# Mutating a minibinder against a Desulfobacteraceae cyclase family protein

The target is a cyclase family protein from Desulfobacteraceae.

Target sequence: MTFIYLSHVLEESTPAYGNGPSLKREAGNRMANGDSCNTEAWHLSNHIGTHIDAPRHFCRDGAVLDTYPADFWCCRKVFLLDVADVAPGEIIGTSRLALDEVPADTELLLMRTGIEKRRSDMVYMMENPGFSPDLAAALRDKLPLLRMIGFDGISLSSFASRPLGRKAHKAFLDHDRPILIIEDMALADALPENGIREAMVCPLRVRDSDAAPCTVIARI

Starting binder: DDEEFTEDAEEMMEFIFEDIKKLIKKAENGDGSSAEELLEQARFILKHAARLLRNIADFLRRR

The two are predicted to dock like this:
Amino acid sequence: MTFIYLSHVLEESTPAYGNGPSLKREAGNRMANGDSCNTEAWHLSNHIGTHIDAPRHFCRDGAVLDTYPADFWCCRKVFLLDVADVAPGEIIGTSRLALDEVPADTELLLMRTGIEKRRSDMVYMMENPGFSPDLAAALRDKLPLLRMIGFDGISLSSFASRPLGRKAHKAFLDHDRPILIIEDMALADALPENGIREAMVCPLRVRDSDAAPCTVIARI
Amino acid sequence: DDEEFTEDAEEMMEFIFEDIKKLIKKAENGDGSSAEELLEQARFILKHAARLLRNIADFLRRR
Repeated sequence: MTFIYLSHVLEESTPAYGNGPSLKREAGNRMANGDSCNTEAWHLSNHIGTHIDAPRHFCRDGAVLDTYPADFWCCRKVFLLDVADVAPGEIIGTSRLALDEVPADTELLLMRTGIEKRRSDMVYMMENPGFSPDLAAALRDKLPLLRMIGFDGISLSSFASRPLGRKAHKAFLDHDRPILIIEDMALADALPENGIREAMVCPLRVRDSDAAPCTVIARI
Repeated sequence: DDEEFTEDAEEMMEFIFEDIKKLIKKAENGDGSSAEELLEQARFILKHAARLLRNIADFLRRR
């Protein structure tokens, strides 16, 4: 039984959508300076690094993260789709996804575009691939138990196509059956042929938040 | 619509200005960035600024 991370370590070089502000670390106590302990303070966006978007992000009265029960975050049916040859700025729609291969009982769908190989480059932040608004309805039709998606790009919204990205976020989040969105995942490592058996999605629990950085641990 | 366009254009302008400020700070402080890295960042900023201006011009023609 092996567990792996599907989330990135947060650091000051963590890429931000549109090359925006990232993690800032402020030193507190330092044992190297003679202090009794080591501490620091962090300043960060709730949409930095691997993070999950709740309905409140794009739905005025949508659910916030802290209202979901613990069981919601434990996905026992996880499926990984690879999307080949994704170009910078491409908008990924249903024709690019082999949705017929996805088991109908999938609770978490992961989409690996390969853009993660460019995660240290400007293209990752400013010419990222995005997803079509039409995908939300297609996923709901095919996958009645789906409650979360995740992918290895910086955002559902391509920085090169921001109005379309707003429509995509609304299509997933502003709905009677929302599908939460995990962005900036670590999916580049080789996964076993048997795939992912289960995943724990662990957002930082901040009261009334529309999103939070999250740690994702998968059992393979 | 006109309000949706204006909101998006203002947001894009804010991203571009922040990126320009980051670029200037890197050039001033010498944080280890090479000239090639700074020019690549400048190229992306210019590309998106040009697109913003084209979108504004297109919007004005439709009004």

All structures and binding effects here are a model's predictions, presumably reasonable guesses but not measurements.

## Variant 1

Problem: The starting binder is the first reference. What does T6→V/L39→R, one mutation in each of its helices, do?

Solution: Predicted affinity is essentially unchanged. Neither position holds a steady target contact before or after, which probably explains the tolerance.

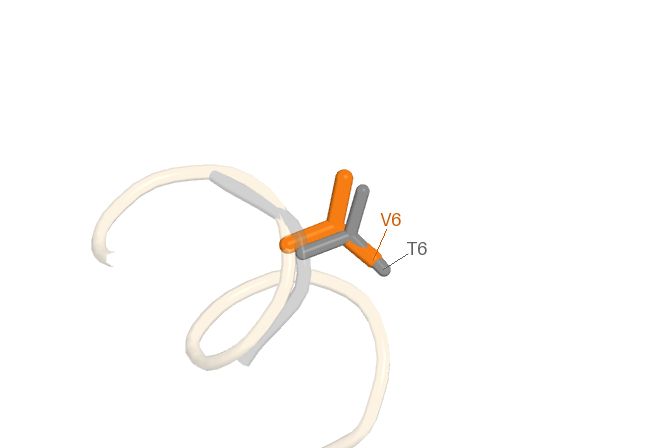
T6→V, with no target residue near enough to draw; close-ups show old side chains gray, new ones orange and target residues blue. These views use one predicted model apiece and draw its polar contacts as dashes; the text goes by what most predictions agree on, which may be fewer bonds.

## Variant 2

Problem: How does D8→G/D19→L/F44→M, spanning both helices, fare?

Solution: It is predicted to bind worse, with no reliable placement on the target. In the reference, D8 forms salt bridges with target R162 and R166, D19 rests against target N19, and F44 covers target M122, V123, M126 and E127. Losing either the charges or the ring could be responsible.

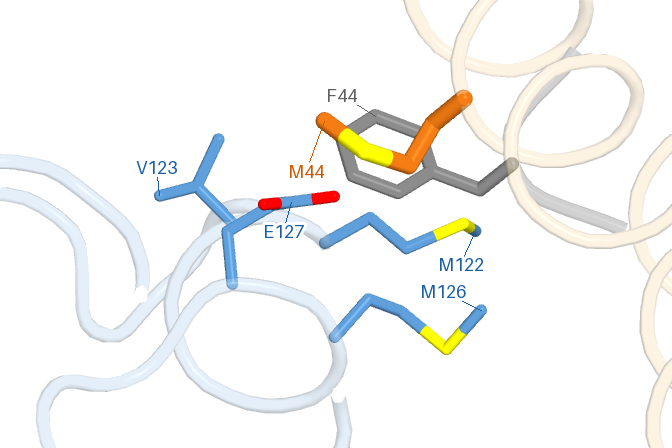
F44→M beside target M122, V123, M126 and E127.

## Variant 3

Problem: E11→D/K22→R preserves both charges in helix 1. Does it matter?

Solution: The model sees little difference. D11 keeps the salt bridges to target R162 and R166. R22 still hydrogen-bonds to the target's N19 backbone, though it now only packs against G20. Charge may matter more than length here.

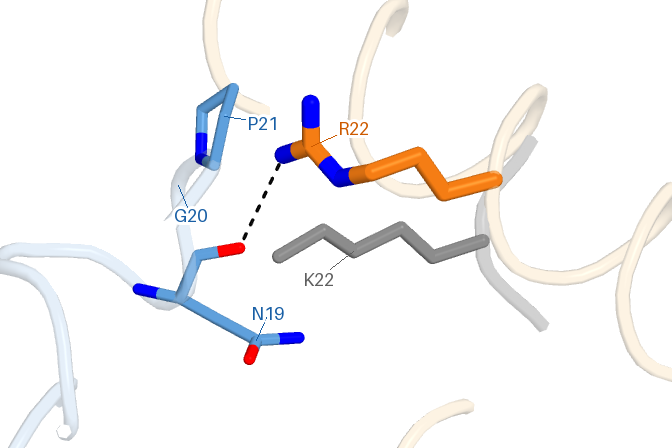
K22→R beside target N19, G20 and P21.

## Variant 4

Problem: What follows from D8→L/F44→E, which removes an acid from helix 1 and adds one to helix 2?

Solution: Predicted affinity falls, and the binder's position becomes uncertain. Leucine cannot pair with the target's arginines. Glutamate at 44 would face a largely nonpolar patch and the like charge of target E127, so either mutation could hurt.

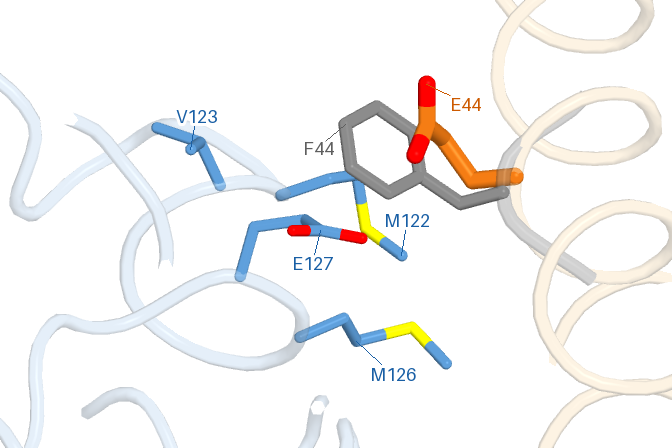
F44→E, overlaid on the reference pose, with target M122, V123, M126 and E127.

## Variant 5

Problem: How does M12→L/F15→Y/R51→M compare with the reference?

Solution: It is predicted to bind about as well. L12 still packs against target F159 and R162, and Y15 keeps Y17, G18 and F159 but leaves R162. M51 gives up target A160 and only grazes R162. Elsewhere, binder E7 reaches R166, while binder E11, F44 and H48 lose some contact.

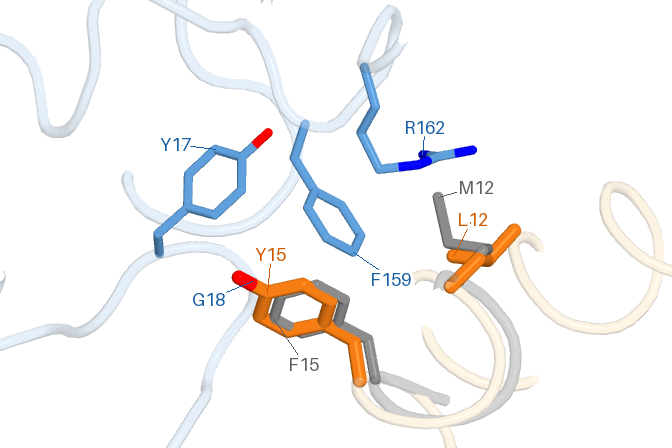
F15→Y and M12→L with target Y17, G18, F159 and R162.

## Variant 6

Problem: What is the effect of D8→P/E11→K/Q41→A?

Solution: The modelled interface deteriorates, and no trustworthy pose emerges. Both acids that paired with target R162 and R166 are gone, lysine may repel those arginines, and proline can distort helix 1. Alanine also trims the side chain that lay against target M122.

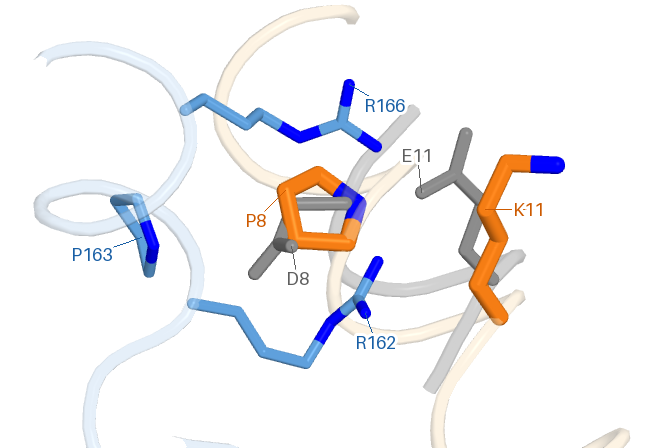
D8→P and E11→K, overlaid on the reference pose, with target R162, P163 and R166.

## Variant 7

Problem: K25→E/Q41→E/L60→I makes the binder more negative. How does it fare?

Solution: It is predicted to bind better and becomes the reference. E41 packs against target M122 just as glutamine did, and positions 25 and 60 stay clear of the target. The contacts do not explain the gain.

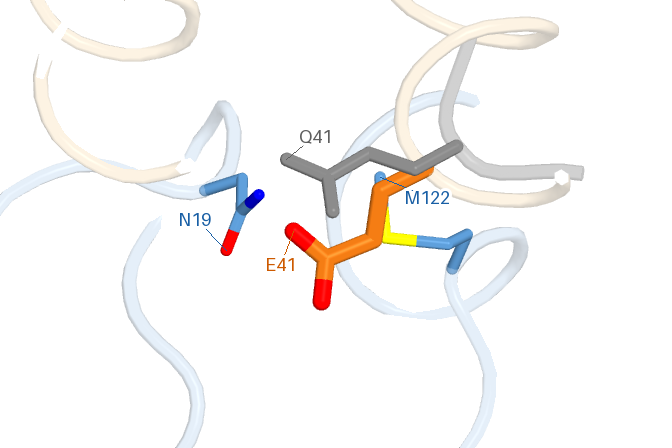
Q41→E beside target N19 and M122.

## Variant 8

Problem: What does F44→I/H48→Y do on helix 2?

Solution: The pair is computed to be neutral. I44 keeps target M122 and M126 but loses V123 and E127. Y48 retains the hydrogen bond to the M126 backbone, adds one to E127 and reaches A160. The larger residue may compensate for the smaller.

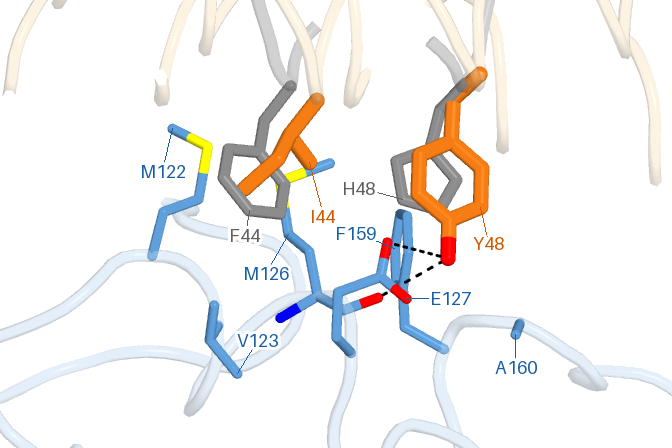
H48→Y and F44→I with target M122, V123, M126, E127, F159 and A160.

## Variant 9

Problem: Does S33→D, in the binder's loop, change anything?

Solution: Predicted affinity holds level. Neither serine nor aspartate steadily touches the target, so the added charge apparently matters little.

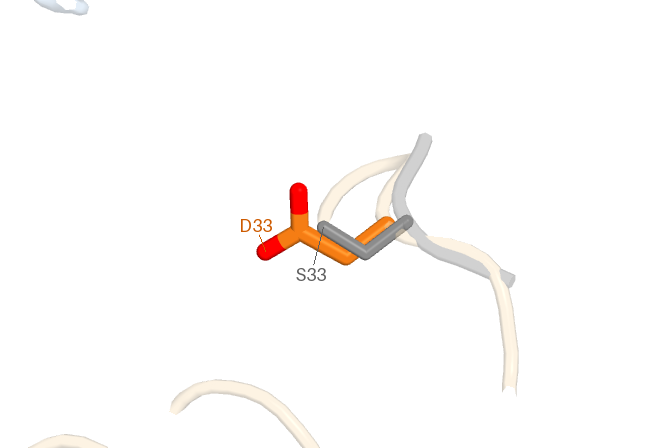
S33→D, with no target residue near enough to draw.

## Variant 10

Problem: How does E11→N/F44→L, one mutation per helix, perform?

Solution: It is less likely to bind, by the model, which finds no dependable pose. Asparagine lacks the charge for salt bridges with target R162 and R166, and leucine offers less surface to the M122–E127 patch. Their effects cannot be separated.

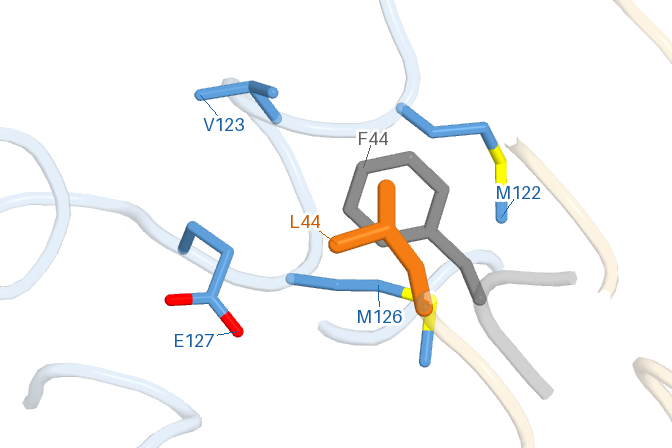
F44→L beside target M122, V123, M126 and E127.

## Variant 11

Problem: What happens when D8→N/E41→R replaces an acid in each helix?

Solution: Predicted affinity drops and the placement becomes unreliable. Asparagine resembles aspartate in shape, so the lost charge beside target R162 and R166 is a suspect. So is the bulky, positive arginine beside target M122.

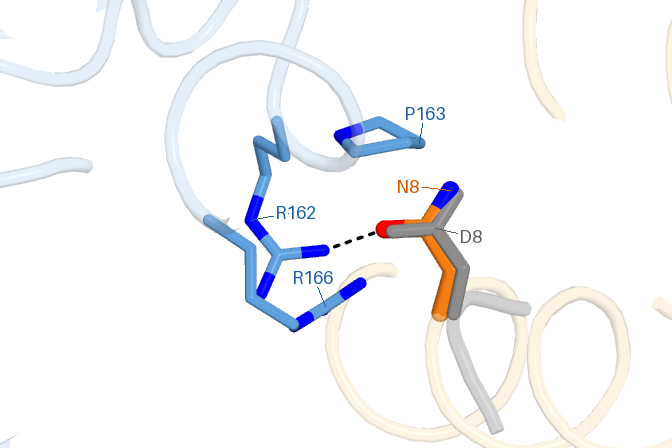
D8→N beside target R162, P163 and R166.

## Variant 12

Problem: E4→W/E37→Q also replaces an acid in each helix. What results?

Solution: It is predicted to bind far better and becomes the reference. W4 only brushes target K167, where E4 brushed R166, and Q37 comes just within reach of target M122. The whole binder shifts, however: D8 now pairs with target K167, D8 and E11 release R162, and E11 and M12 settle against P163, with M12 leaving F159. The gain plausibly comes from this new seating.

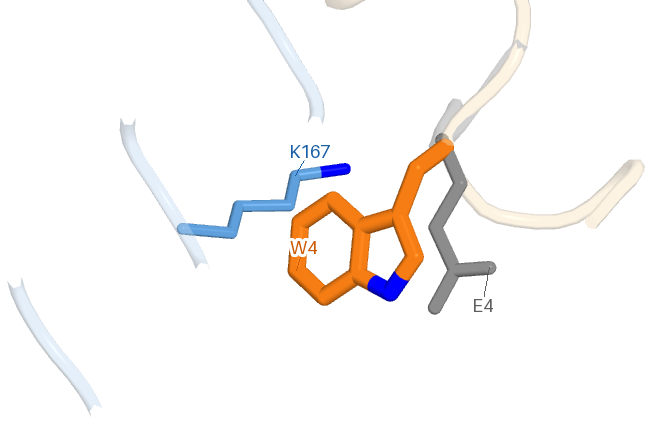
E4→W near target K167, with the old binder overlaid on the new pose.

## Variant 13

Problem: What does W4→E/M12→A do in helix 1?

Solution: The computed effect is negligible. E4 forms a salt bridge with target K167, and A12 still touches target P163 with a much smaller side chain. Opposing effects could be cancelling.

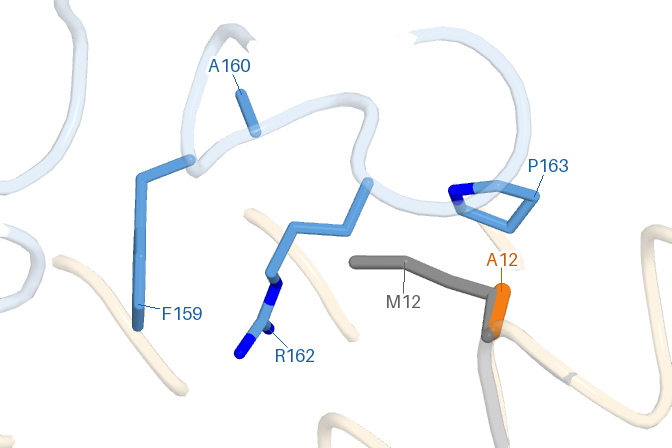
M12→A with target F159, A160, R162 and P163.

## Variant 14

Problem: What does W4→E do alone?

Solution: Predicted affinity rises, and this becomes the reference. A salt bridge with target K167 replaces tryptophan's glancing contact. By comparison, M12→A appears to cost the previous variant this gain, perhaps through thinner packing on target P163. With position 4 restored, E37→Q stands as the source of variant 12's advance.

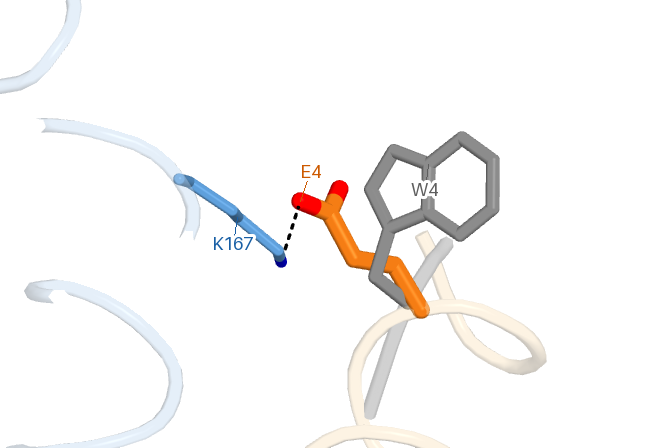
W4→E beside target K167.

## Variant 15

Problem: How does M12→I/F44→N, spanning both helices, fare?

Solution: It is computed to be highly unfavorable, with no credible pose. Small, polar asparagine is a poor substitute for a ring lying across target M122, V123 and M126. Branched isoleucine may also fit target P163 less well than methionine.

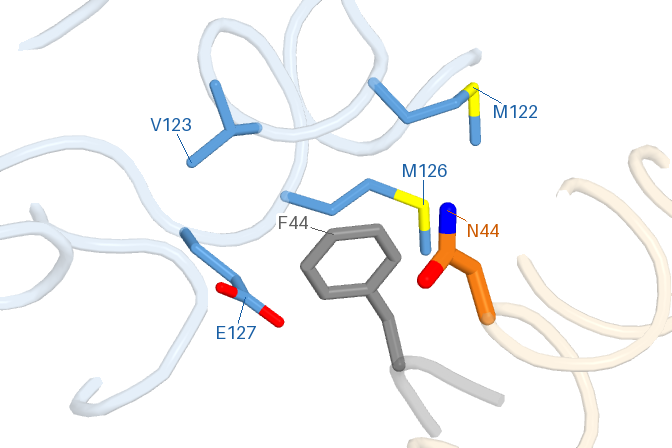
F44→N beside target M122, V123, M126 and E127.

## Variant 16

Problem: What is the outcome of D8→L/F15→Y/E41→N?

Solution: The modelled interface deteriorates sharply, although most contacts survive. Y15 still packs against target R162 and P163, and N41 hydrogen-bonds to target N19 as E41 does in the reference. L8 touches target K167 but cannot form the salt bridge, and binder H48 loses its hydrogen bond to target E127. These polar losses may explain the fall, so the mutations are not kept.

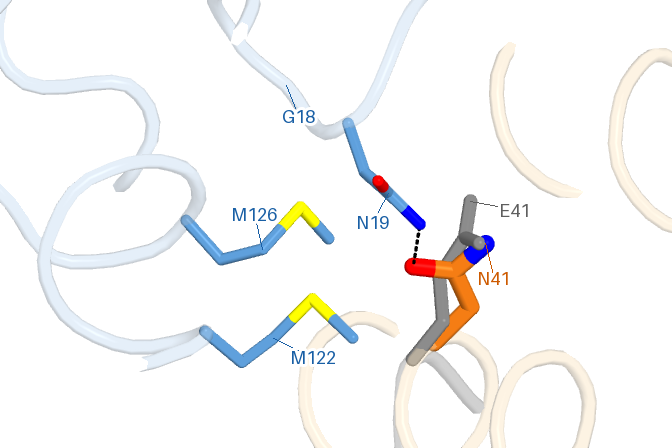
E41→N with target G18, N19, M122 and M126.

## What this target wants

The best design is variant 14, carrying K25→E/E37→Q/Q41→E/L60→I. It is predicted to bind far better than the starting binder, with a confidently modelled interface.

Final binder: DDEEFTEDAEEMMEFIFEDIKKLIEKAENGDGSSAEQLLEEARFILKHAARLLRNIADFIRRR

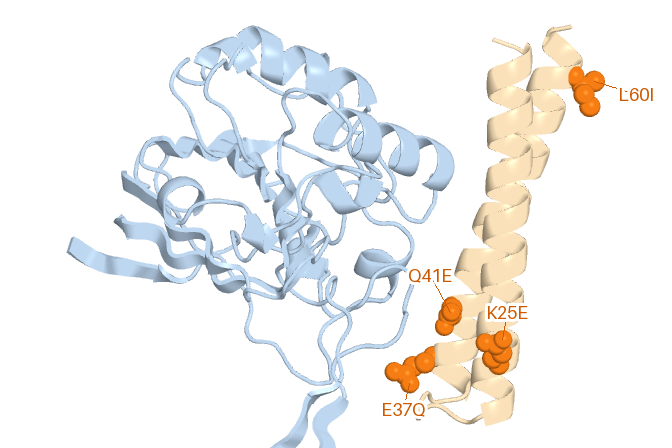
The final complex, with the target pale blue, the binder pale orange and side chains that differ from the start as orange spheres.

The predictions favor acids along helix 1, facing the target's basic helix: E4 and D8 pair with target K167, E11 with R166, and D19 with R162. Between them, nonpolar M12 and F15 cover target P163.

On helix 2, they favor a large hydrophobic residue at 44 against target M122, V123 and M126. Polar partners surround it: binder E41 hydrogen-bonds to target N19, K47 and H48 engage E127, and H48 and R51 bond to the backbones of M126 and A160. Glutamine is preferred over glutamate at 37, though it makes no firm contact.

The predictions argue against removing the negative charge at 8 or 11, making 44 polar, or shrinking 12 to alanine. Replacing F44 is tolerated only as isoleucine alongside Y48. Because these mutations all come in combinations, the case against each is an inference.